Substitutions in a nanobody designed against a DUF1652 protein

The target is a DUF1652 domain-containing protein from Pseudomonadaceae.

Target sequence: MMSVLELRRIIETAFLPKICRCSVSHDDSLVVQISEPASGEVLVRIIGVPRSSLSTSRDLSRFVMQLRKELHERDAEQQARDARSAGR

Starting nanobody, numbered sequentially along the chain: ELQLVESGGGLVQAGGSLTVSCAASGDTHRIYKMGWSRQAPGKERELVAEIRLGAPTKYADTVKGRFTISRDNAKNTLYLQMNSLKPEDTAMYYCAAISRTPSGTKEYHWGQGTQVTVSG

In silico complex, binder last:
């Protein structure tokens, strides 16, 4: 069982240089938000993460990898949109 | 605000069937992907089934042929029909939804979970 402080520290440092903010909601679930440092643009927000789903180091590793995958997919979709707007 | 509420979990005998539901409320019009995952105590969270706009549904190999995911868009409700249940299907079942804001932010919403227990 990791403390909230340990969970926050690991998650918030896992996405540098992007800014990751991890907070605890009133129902003891986590909200995780990842943004671009220069623009402040929010790229991904995860709401309602149960702390019980992040009880082991392996759980936490899987969570981080899932978010990295979603960031990659978001970047690919953004690049496709930018290419189309330039010619369309 | 988008909210997800799971229901329909319970105790069922091996070989039995159960349907769990996930009611979505709030800003549901931007949802483009929904799915079910499960986690047994001391085990990894496992993707069970996923439904996405414009793509075939996906199932974990461990549930193919036994589970069916579906979505009622009018009710904004996601279903998981579970047949031929086994004790190893015992887990907390979580609903998740992914929406996309106009600015391109992907927002993931997780439900609190509903417990499914399969007794031998």
């Amino acid at each position: 069982m990791m403390s909230v402080l340990e969970l926050r520290r690991i998650i918030e440092t896992a996405f540098l240089p992007k800014i990751c903010r991890c907070s605890v909601s009133h129902d003891d679930s986590l909200v995780v938000q990842i943004s671009e440092p220069a623009s402040g643009e929010v790229l991904v927000r995860i709401i309602g993460v149960p702390r019980s789903s992040l009880s082991t180091s392996r759980d936490l590793s899987r969570f981080v990898m899932q978010l990295r995958k979603e960031l990659h997919e978001r970047d690919a979709e953004q690049q496709a949109r930018d290419a189309r707007s330039a010619g369309r | 605000e988008l909210q997800l509420v799971e229901s329909g979990g319970g105790l069922v005998q091996a070989g039995g069937s159960l349907t769990v539901s996930c009611a979505a409320s709030g800003d549901t019009h931007r949802i483009y992907k929904m799915g079910w995952s499960r986690q047994a105590p001391g085990k990894e969270r496992e993707l069970v089934a996923e439904i996405r706009l414009g793509a075939p549904t996906k199932y974990a190999d461990t549930v193919k042929g036994r589970f069916t995911i579906s979505r009622d868009n009018a009710k904004n409700t996601l279903y998981l029909q579970m047949n031929s249940l086994k004790p190893e299907d015992t887990a907390m079942y979580y609903c998740a939804a992914i929406s996309r804001t106009p600015s391109g932010t992907k927002e993931y919403h997780w439900g609190q979970g509903t417990q499914v227990t399969v007794s031998g």

All structures and outcomes here are computed predictions, and none has been tested at the bench.

1. With K33R in place, predicted binding rises. Lys33, in the binder's CDR1, has no stable partner, whereas arginine forms a salt bridge with target Glu77. Binder Arg100 also comes to rest against target Arg81. Arginine's longer reach and broad charged tip probably let it engage an acidic helix that lysine misses. This variant becomes the working design.

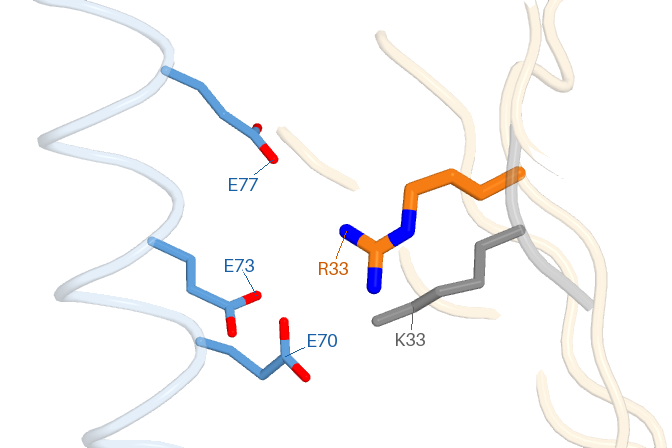
K33R near target Glu70, Glu73 and Glu77, with the old side chain in gray, the new one in orange and target residues in blue. Throughout, dashed lines are the polar contacts of just the one model drawn; the text follows the consensus of the predictions, so the two can differ.

2. For R33E together with T105I, the model expects binding to fall sharply. Beforehand, binder Arg33 pairs with target Glu77, while Thr105 in CDR3 hydrogen-bonds to the backbone of target Val42 and lies against Val42 and Val44. The variant cannot be placed on the target with confidence, so there are no new contacts to read. An acid facing an acidic helix and the loss of the threonine hydroxyl are both plausible causes, and neither substitution is kept.

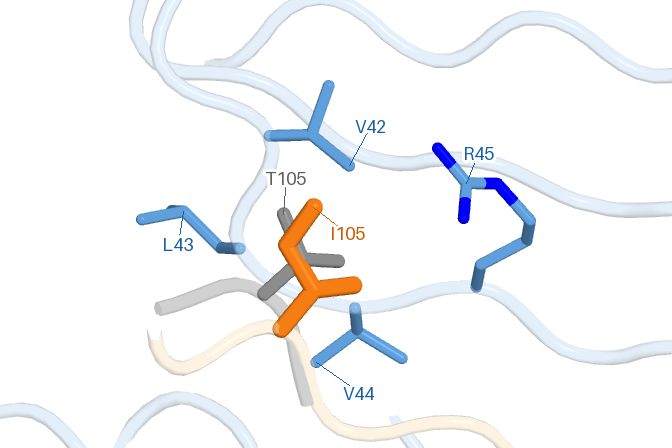
T105I beside target Val42, Leu43, Val44 and Arg45.

3. K106R with Y108I: probably a much better binder, according to the model. Both CDR3 positions keep their backbone hydrogen bonds to the target strand, at Leu43, Arg45 and Ile47. Binder Lys106 forms salt bridges with target Glu70 and Glu77, and arginine adds Glu73. Binder Ile108 still sits against target Ile46 and Glu70, but gives up the tyrosine's contact with Val44 and hydrogen bond to Glu70. Binder Tyr32 also settles against target Glu77. Wider charge pairing and a more compact hydrophobic side chain could each help, and the trial cannot separate them. Both are carried forward.

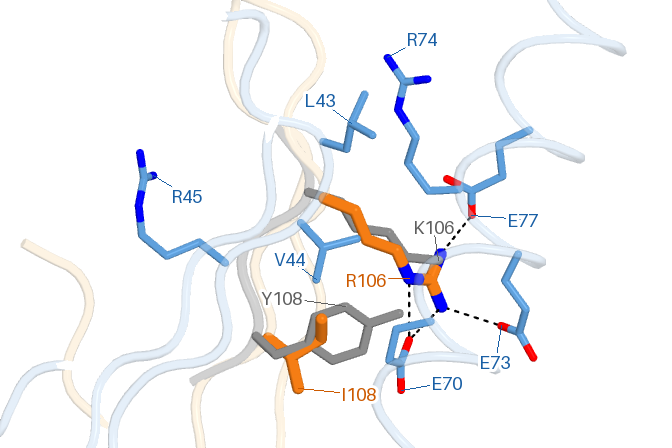
K106R and Y108I with target Leu43 to Arg45, Glu70, Glu73, Arg74 and Glu77.

4. Looking at R106I plus I108T, the predicted effect on binding is strongly unfavorable. The backbone pairing survives, but binder Ile106 makes none of arginine's salt bridges. Binder Thr108 touches target Ile46 without resting on Glu70, and binder Tyr32 no longer leans on target Glu77. Strand pairing alone seems insufficient when the side chains stop engaging the neighboring helix. The working design keeps Arg106 and Ile108.

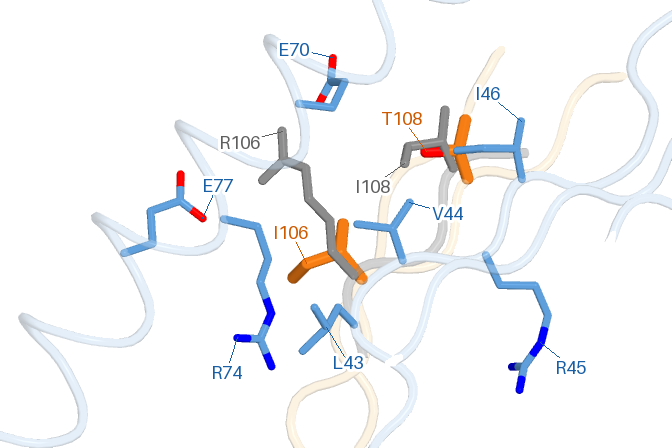
R106I and I108T with target Leu43 to Ile46, Glu70, Arg74 and Glu77.

5. Taken alone, R100Y is predicted to bind about as tightly as the working design. Arg100 in CDR3 has mixed surroundings: it forms a salt bridge with target Glu77 and a hydrogen bond with Gln78, but lies against the similarly charged Arg81. Tyrosine simply rests on Glu77, a contact that binder Tyr32 loses. Giving up an attraction and a repulsion together may roughly cancel out. Arg100 stays.

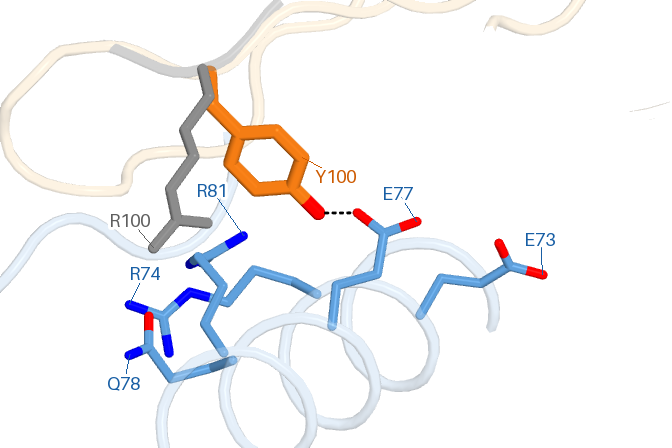
R100Y near target Glu77, Gln78 and Arg81.

6. Given K58N, the variant is expected to roughly equal the working design in binding. Neither lysine nor asparagine at this CDR2 position makes a lasting contact with the target, so removing the charge probably has little to act on. The substitution is not adopted.

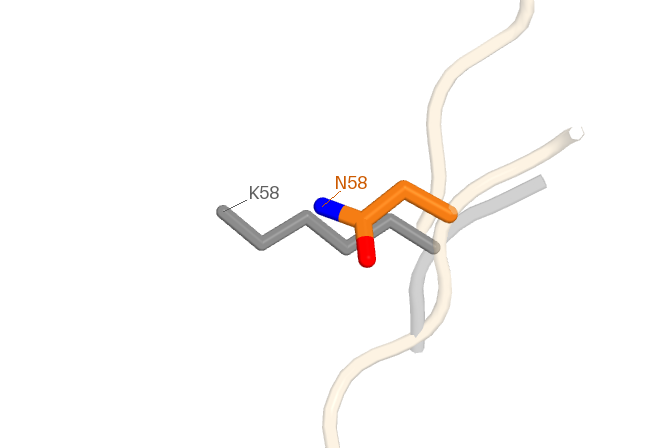
K58N, with no target residue near enough to be drawn.

7. With H109M in place, modelled binding stays about level. Histidine and methionine both lie against target Ile47 from this CDR3 position, and in the variant binder Glu107 touches Ile47 too. Either side chain appears able to cover that hydrophobic spot, and His109 remains.

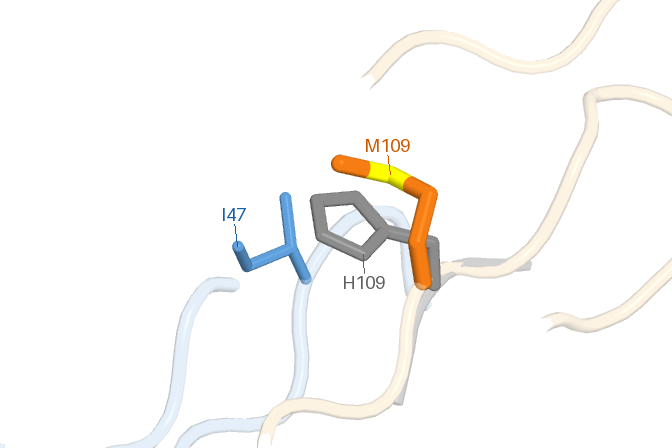
H109M next to target Ile47.

8. For T105L, the model expects binding to fall. Leucine keeps the contacts with target Val42 and Val44 and adds Arg45, while binder Trp110 picks up target Phe63 and Gln66. However, the hydrogen bond to the Val42 backbone disappears, as does the backbone bond between binder Arg106 and target Leu43. Threonine probably pins this end of the paired strands in a way that extra nonpolar contact cannot replace, and it is retained.

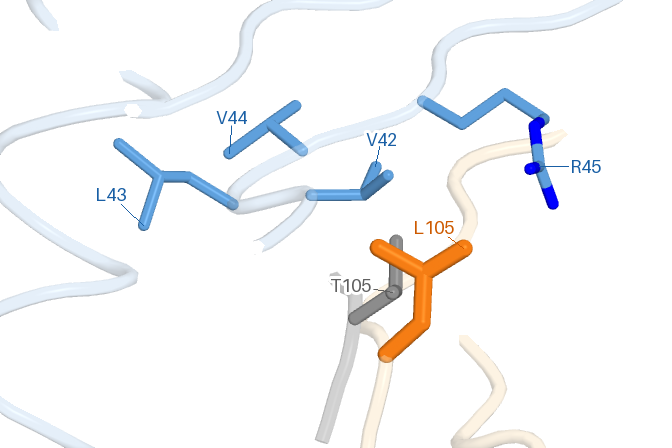
T105L alongside target Val42, Leu43, Val44 and Arg45.

9. R52N: probably a neutral change in predicted binding. In this comparison, neither residue at this CDR2 position holds on to the target. Elsewhere, the backbone of binder Gly104 gains a hydrogen bond to target Arg74, and binder Arg106 settles against target Glu70, without any clear benefit. The working design is unchanged.

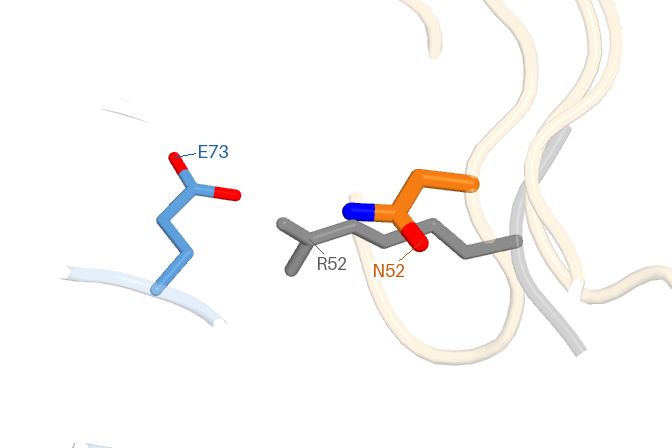
R52N near target Glu73.

10. Looking at R100E, the computed verdict on binding is neutral. Reversing the charge switches partners: arginine pairs with target Glu77, while glutamate pairs with target Arg81. Binder Arg33 and Glu44 gain salt bridges to target Glu70 and Arg58 respectively, and binder Tyr32 lets go of Glu77. The helix offers both charges here, which may be why either sign is tolerated. The substitution is not kept.

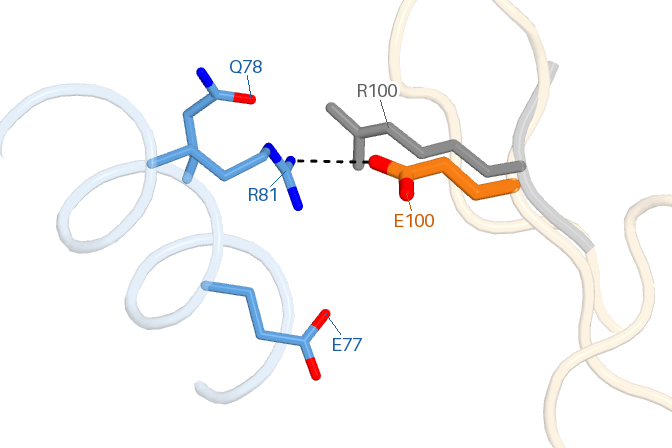
R100E with target Glu77, Gln78 and Arg81.

11. Taken alone, the R106Q variant may well bind as tightly as the working design, the model suggests. Glutamine loses the salt bridges to target Glu70, Glu73 and Glu77, but hydrogen-bonds to Glu70 and preserves both the backbone pairing and the contact with Arg74. Meanwhile, binder Arg33 takes up Glu70 and binder Arg52 takes up Glu73. A long polar residue apparently suffices when neighbors cover the acids, which cautions against crediting trial 3 to the added salt bridge alone. Arg106 stays.

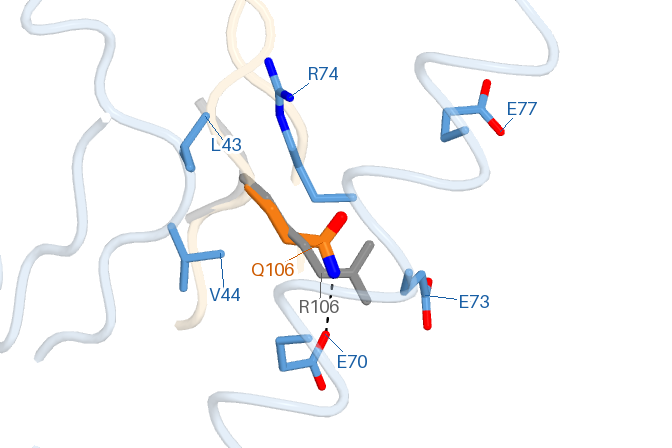
R106Q among target Leu43, Glu70, Glu73, Arg74 and Glu77.

12. Given G104E, binding is expected to be about the same as for the working design. Gly104 in CDR3 only grazes target Leu43 and Arg74. Glutamate forms a salt bridge with target Arg81, and its backbone hydrogen-bonds to Arg74. The new ion pair may only just repay the cost of taking its charges out of water, and the glycine is kept.

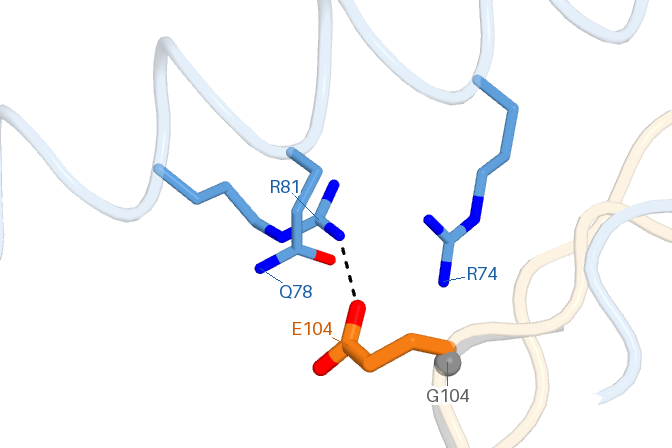
G104E near target Arg74, Gln78 and Arg81.

13. With I98K in place, predicted binding hardly moves. Ile98 in CDR3 has no persistent target contact, while lysine reaches target Glu70 and forms a salt bridge. Among other shifts, binder Glu44 pairs with target Arg58, and binder Tyr32 loses its hold on target Glu77. Since binder Arg106 already serves Glu70, another positive charge may be redundant. The lysine is not carried forward.

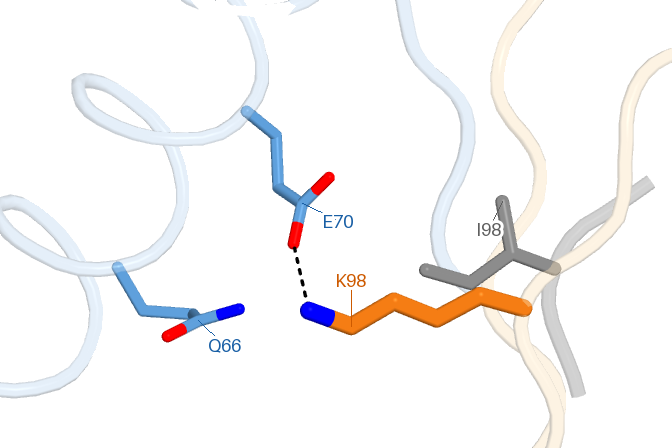
I98K with target Gln66 and Glu70.

14. For R100L, the model expects binding to drop. Leucine loses arginine's interactions with target Glu77, Gln78 and Arg81 and finds no replacement, although binder Arg106 gains a contact with target Val44. Tyrosine and glutamate each keep a partner on this helix and are tolerated, so the position seems to need some contact there more than a particular charge. The working design keeps its arginine.

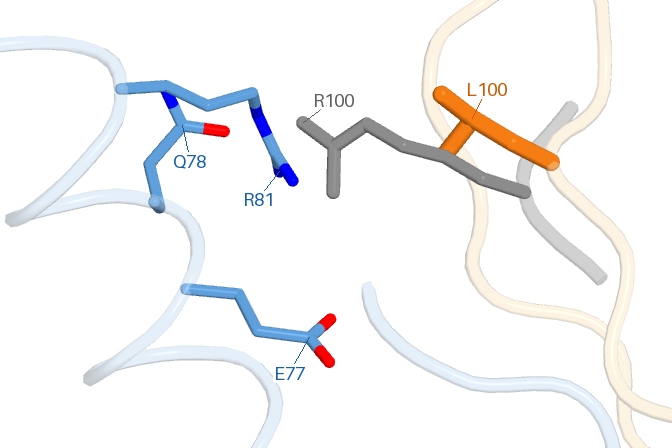
R100L beside target Glu77, Gln78 and Arg81.

15. T105L with H109Y: probably a worse binder, by prediction. Binder Tyr109 covers target Ile47 as histidine does. Binder Leu105 touches target Val42 and Arg45, but again the hydrogen bond to Val42 is lost, along with the backbone bond from binder Arg106 to target Leu43. Since T105L is unfavorable by itself in trial 8, it is the likely cause, and the tyrosine does not rescue it. Both are dropped.

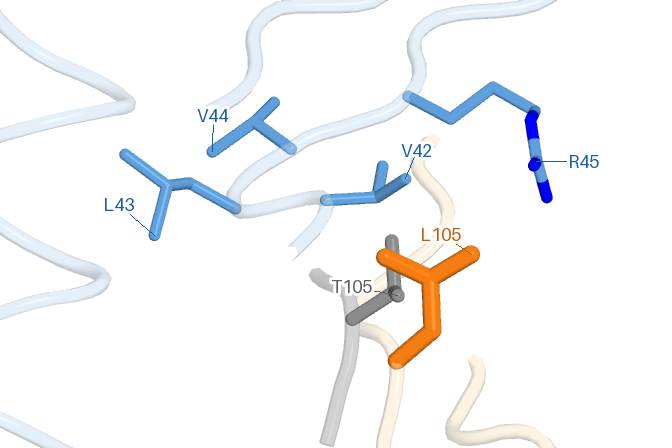
T105L with the target segment from Val42 to Arg45.

16. Looking at Y32T plus I108T, the predicted verdict is unfavorable. In CDR1, Tyr32 rests on target Glu77 and hydrogen-bonds to it, whereas threonine makes no lasting contact. Binder Thr108 keeps the strand pairing and the contact with target Ile46, but trades packing against Glu70 for a hydrogen bond. Both variants containing Thr108 fare poorly, hinting that the site prefers a nonpolar residue, though neither tests it alone. The pair is not kept.

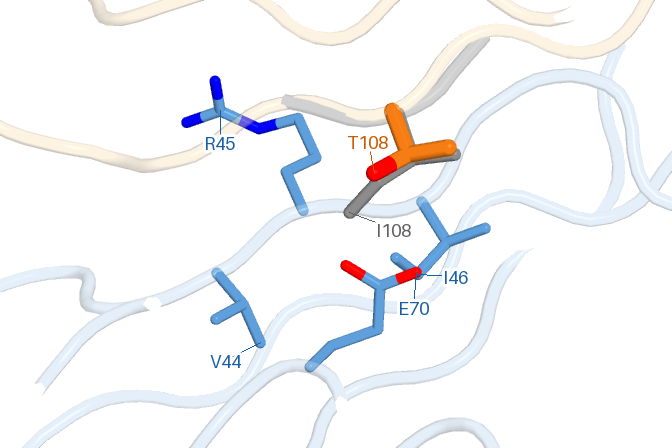
I108T near target Val44, Arg45, Ile46 and Glu70.

17. Taken alone, I108W is predicted to bind far less tightly than the working design. Tryptophan keeps the backbone bonds to target Arg45 and Ile47, still touches Ile46 and Glu70, and adds Gln66. The contacts therefore do not explain the loss. One possibility is that a bulky ring fits poorly between the target's strand and helix, which would agree with the gain when Tyr108 is replaced in trial 3. Ile108 remains.

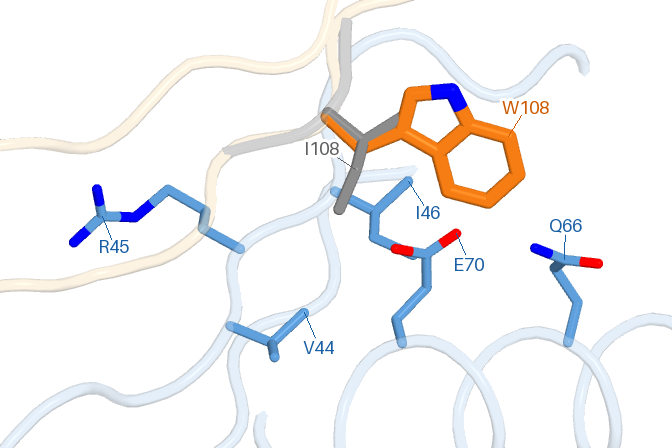
I108W among target Val44, Arg45, Ile46, Gln66 and Glu70.

18. Given I98V, the variant is expected to surpass the working design in binding. Neither residue has a stable target contact, so the effect is presumably indirect. Binder Arg33 gains a salt bridge to target Glu70, binder Arg106 closes onto the same residue, and the backbone of binder Gly104 bonds to target Arg74. Binder Tyr32 loosens from target Glu77, and binder Arg100 stops pressing against target Arg81. The slightly smaller side chain may let the loops settle better against the helix. Val98 joins the working design.

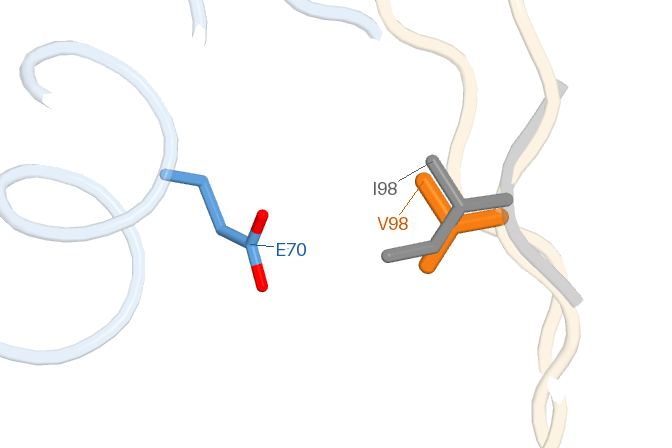
I98V with target Glu70.

19. With Y32K in place, computed binding stays roughly level. Binder Tyr32 now only brushes target Glu77. Lysine lies against it and forms a salt bridge, but also comes near the positive target Arg81, and binder Arg52 similarly approaches target Lys69. These repulsions may offset the gains, and Tyr32 is retained.

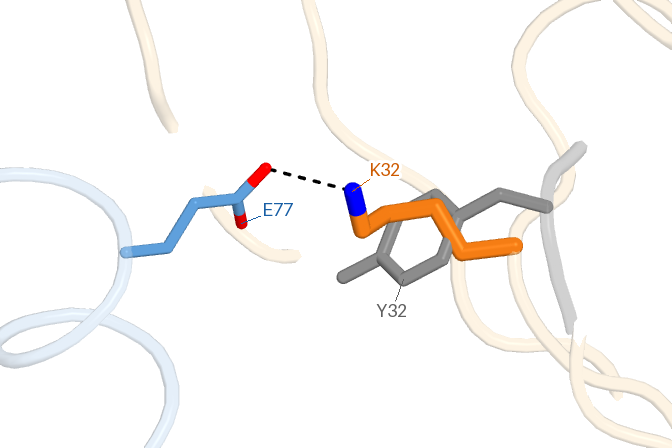
Y32K next to target Glu77.

The best design overall carries K33R, I98V, K106R and Y108I. It is predicted to bind far better than the starting nanobody, and its interface is modelled with confidence.

Final sequence: ELQLVESGGGLVQAGGSLTVSCAASGDTHRIYRMGWSRQAPGKERELVAEIRLGAPTKYADTVKGRFTISRDNAKNTLYLQMNSLKPEDTAMYYCAAVSRTPSGTREIHWGQGTQVTVSG

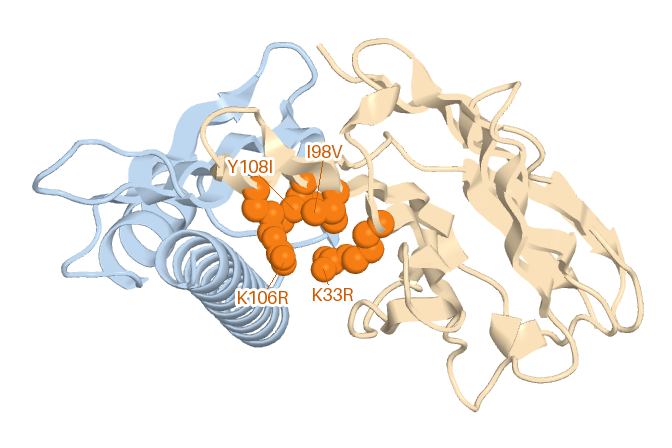
The final complex, with the target in pale blue, the binder in pale orange and the side chains that differ from the start as orange spheres.

The predictions favor a binder whose residues 106, 108 and 110 pair backbone to backbone with the target strand from Leu43 to Ile47. Along that stretch, they prefer threonine at binder position 105, where its hydroxyl can reach the target backbone, and a compact hydrophobic residue such as isoleucine at 108. Binder Glu107 pairs with target Arg45, and position 109 covers target Ile47 about equally well with histidine or methionine. In the framework, binder Trp110, Tyr94 and Glu44 meet target Ile46, Pro50 and Arg62 respectively, though no trial varies them.

The target's acidic helix face, made of Glu70, Glu73 and Glu77, is best met by long basic or polar side chains: arginine at binder position 33, and arginine or glutamine at 106. Binder position 100 accepts arginine, tyrosine or glutamate, each of which stays in touch with the helix, and valine is favored at 98 despite having no stable contact of its own.

The predictions argue against leucine at binder position 100 or 105, tryptophan at 108, and the combinations R33E with T105I, R106I with I108T, and Y32T with I108T. Once the acidic face is covered, further salt bridges from positions 32, 98 or 104 bring no clear predicted gain, so preserving the strand pairing and the fit around it appears to matter more than adding contacts.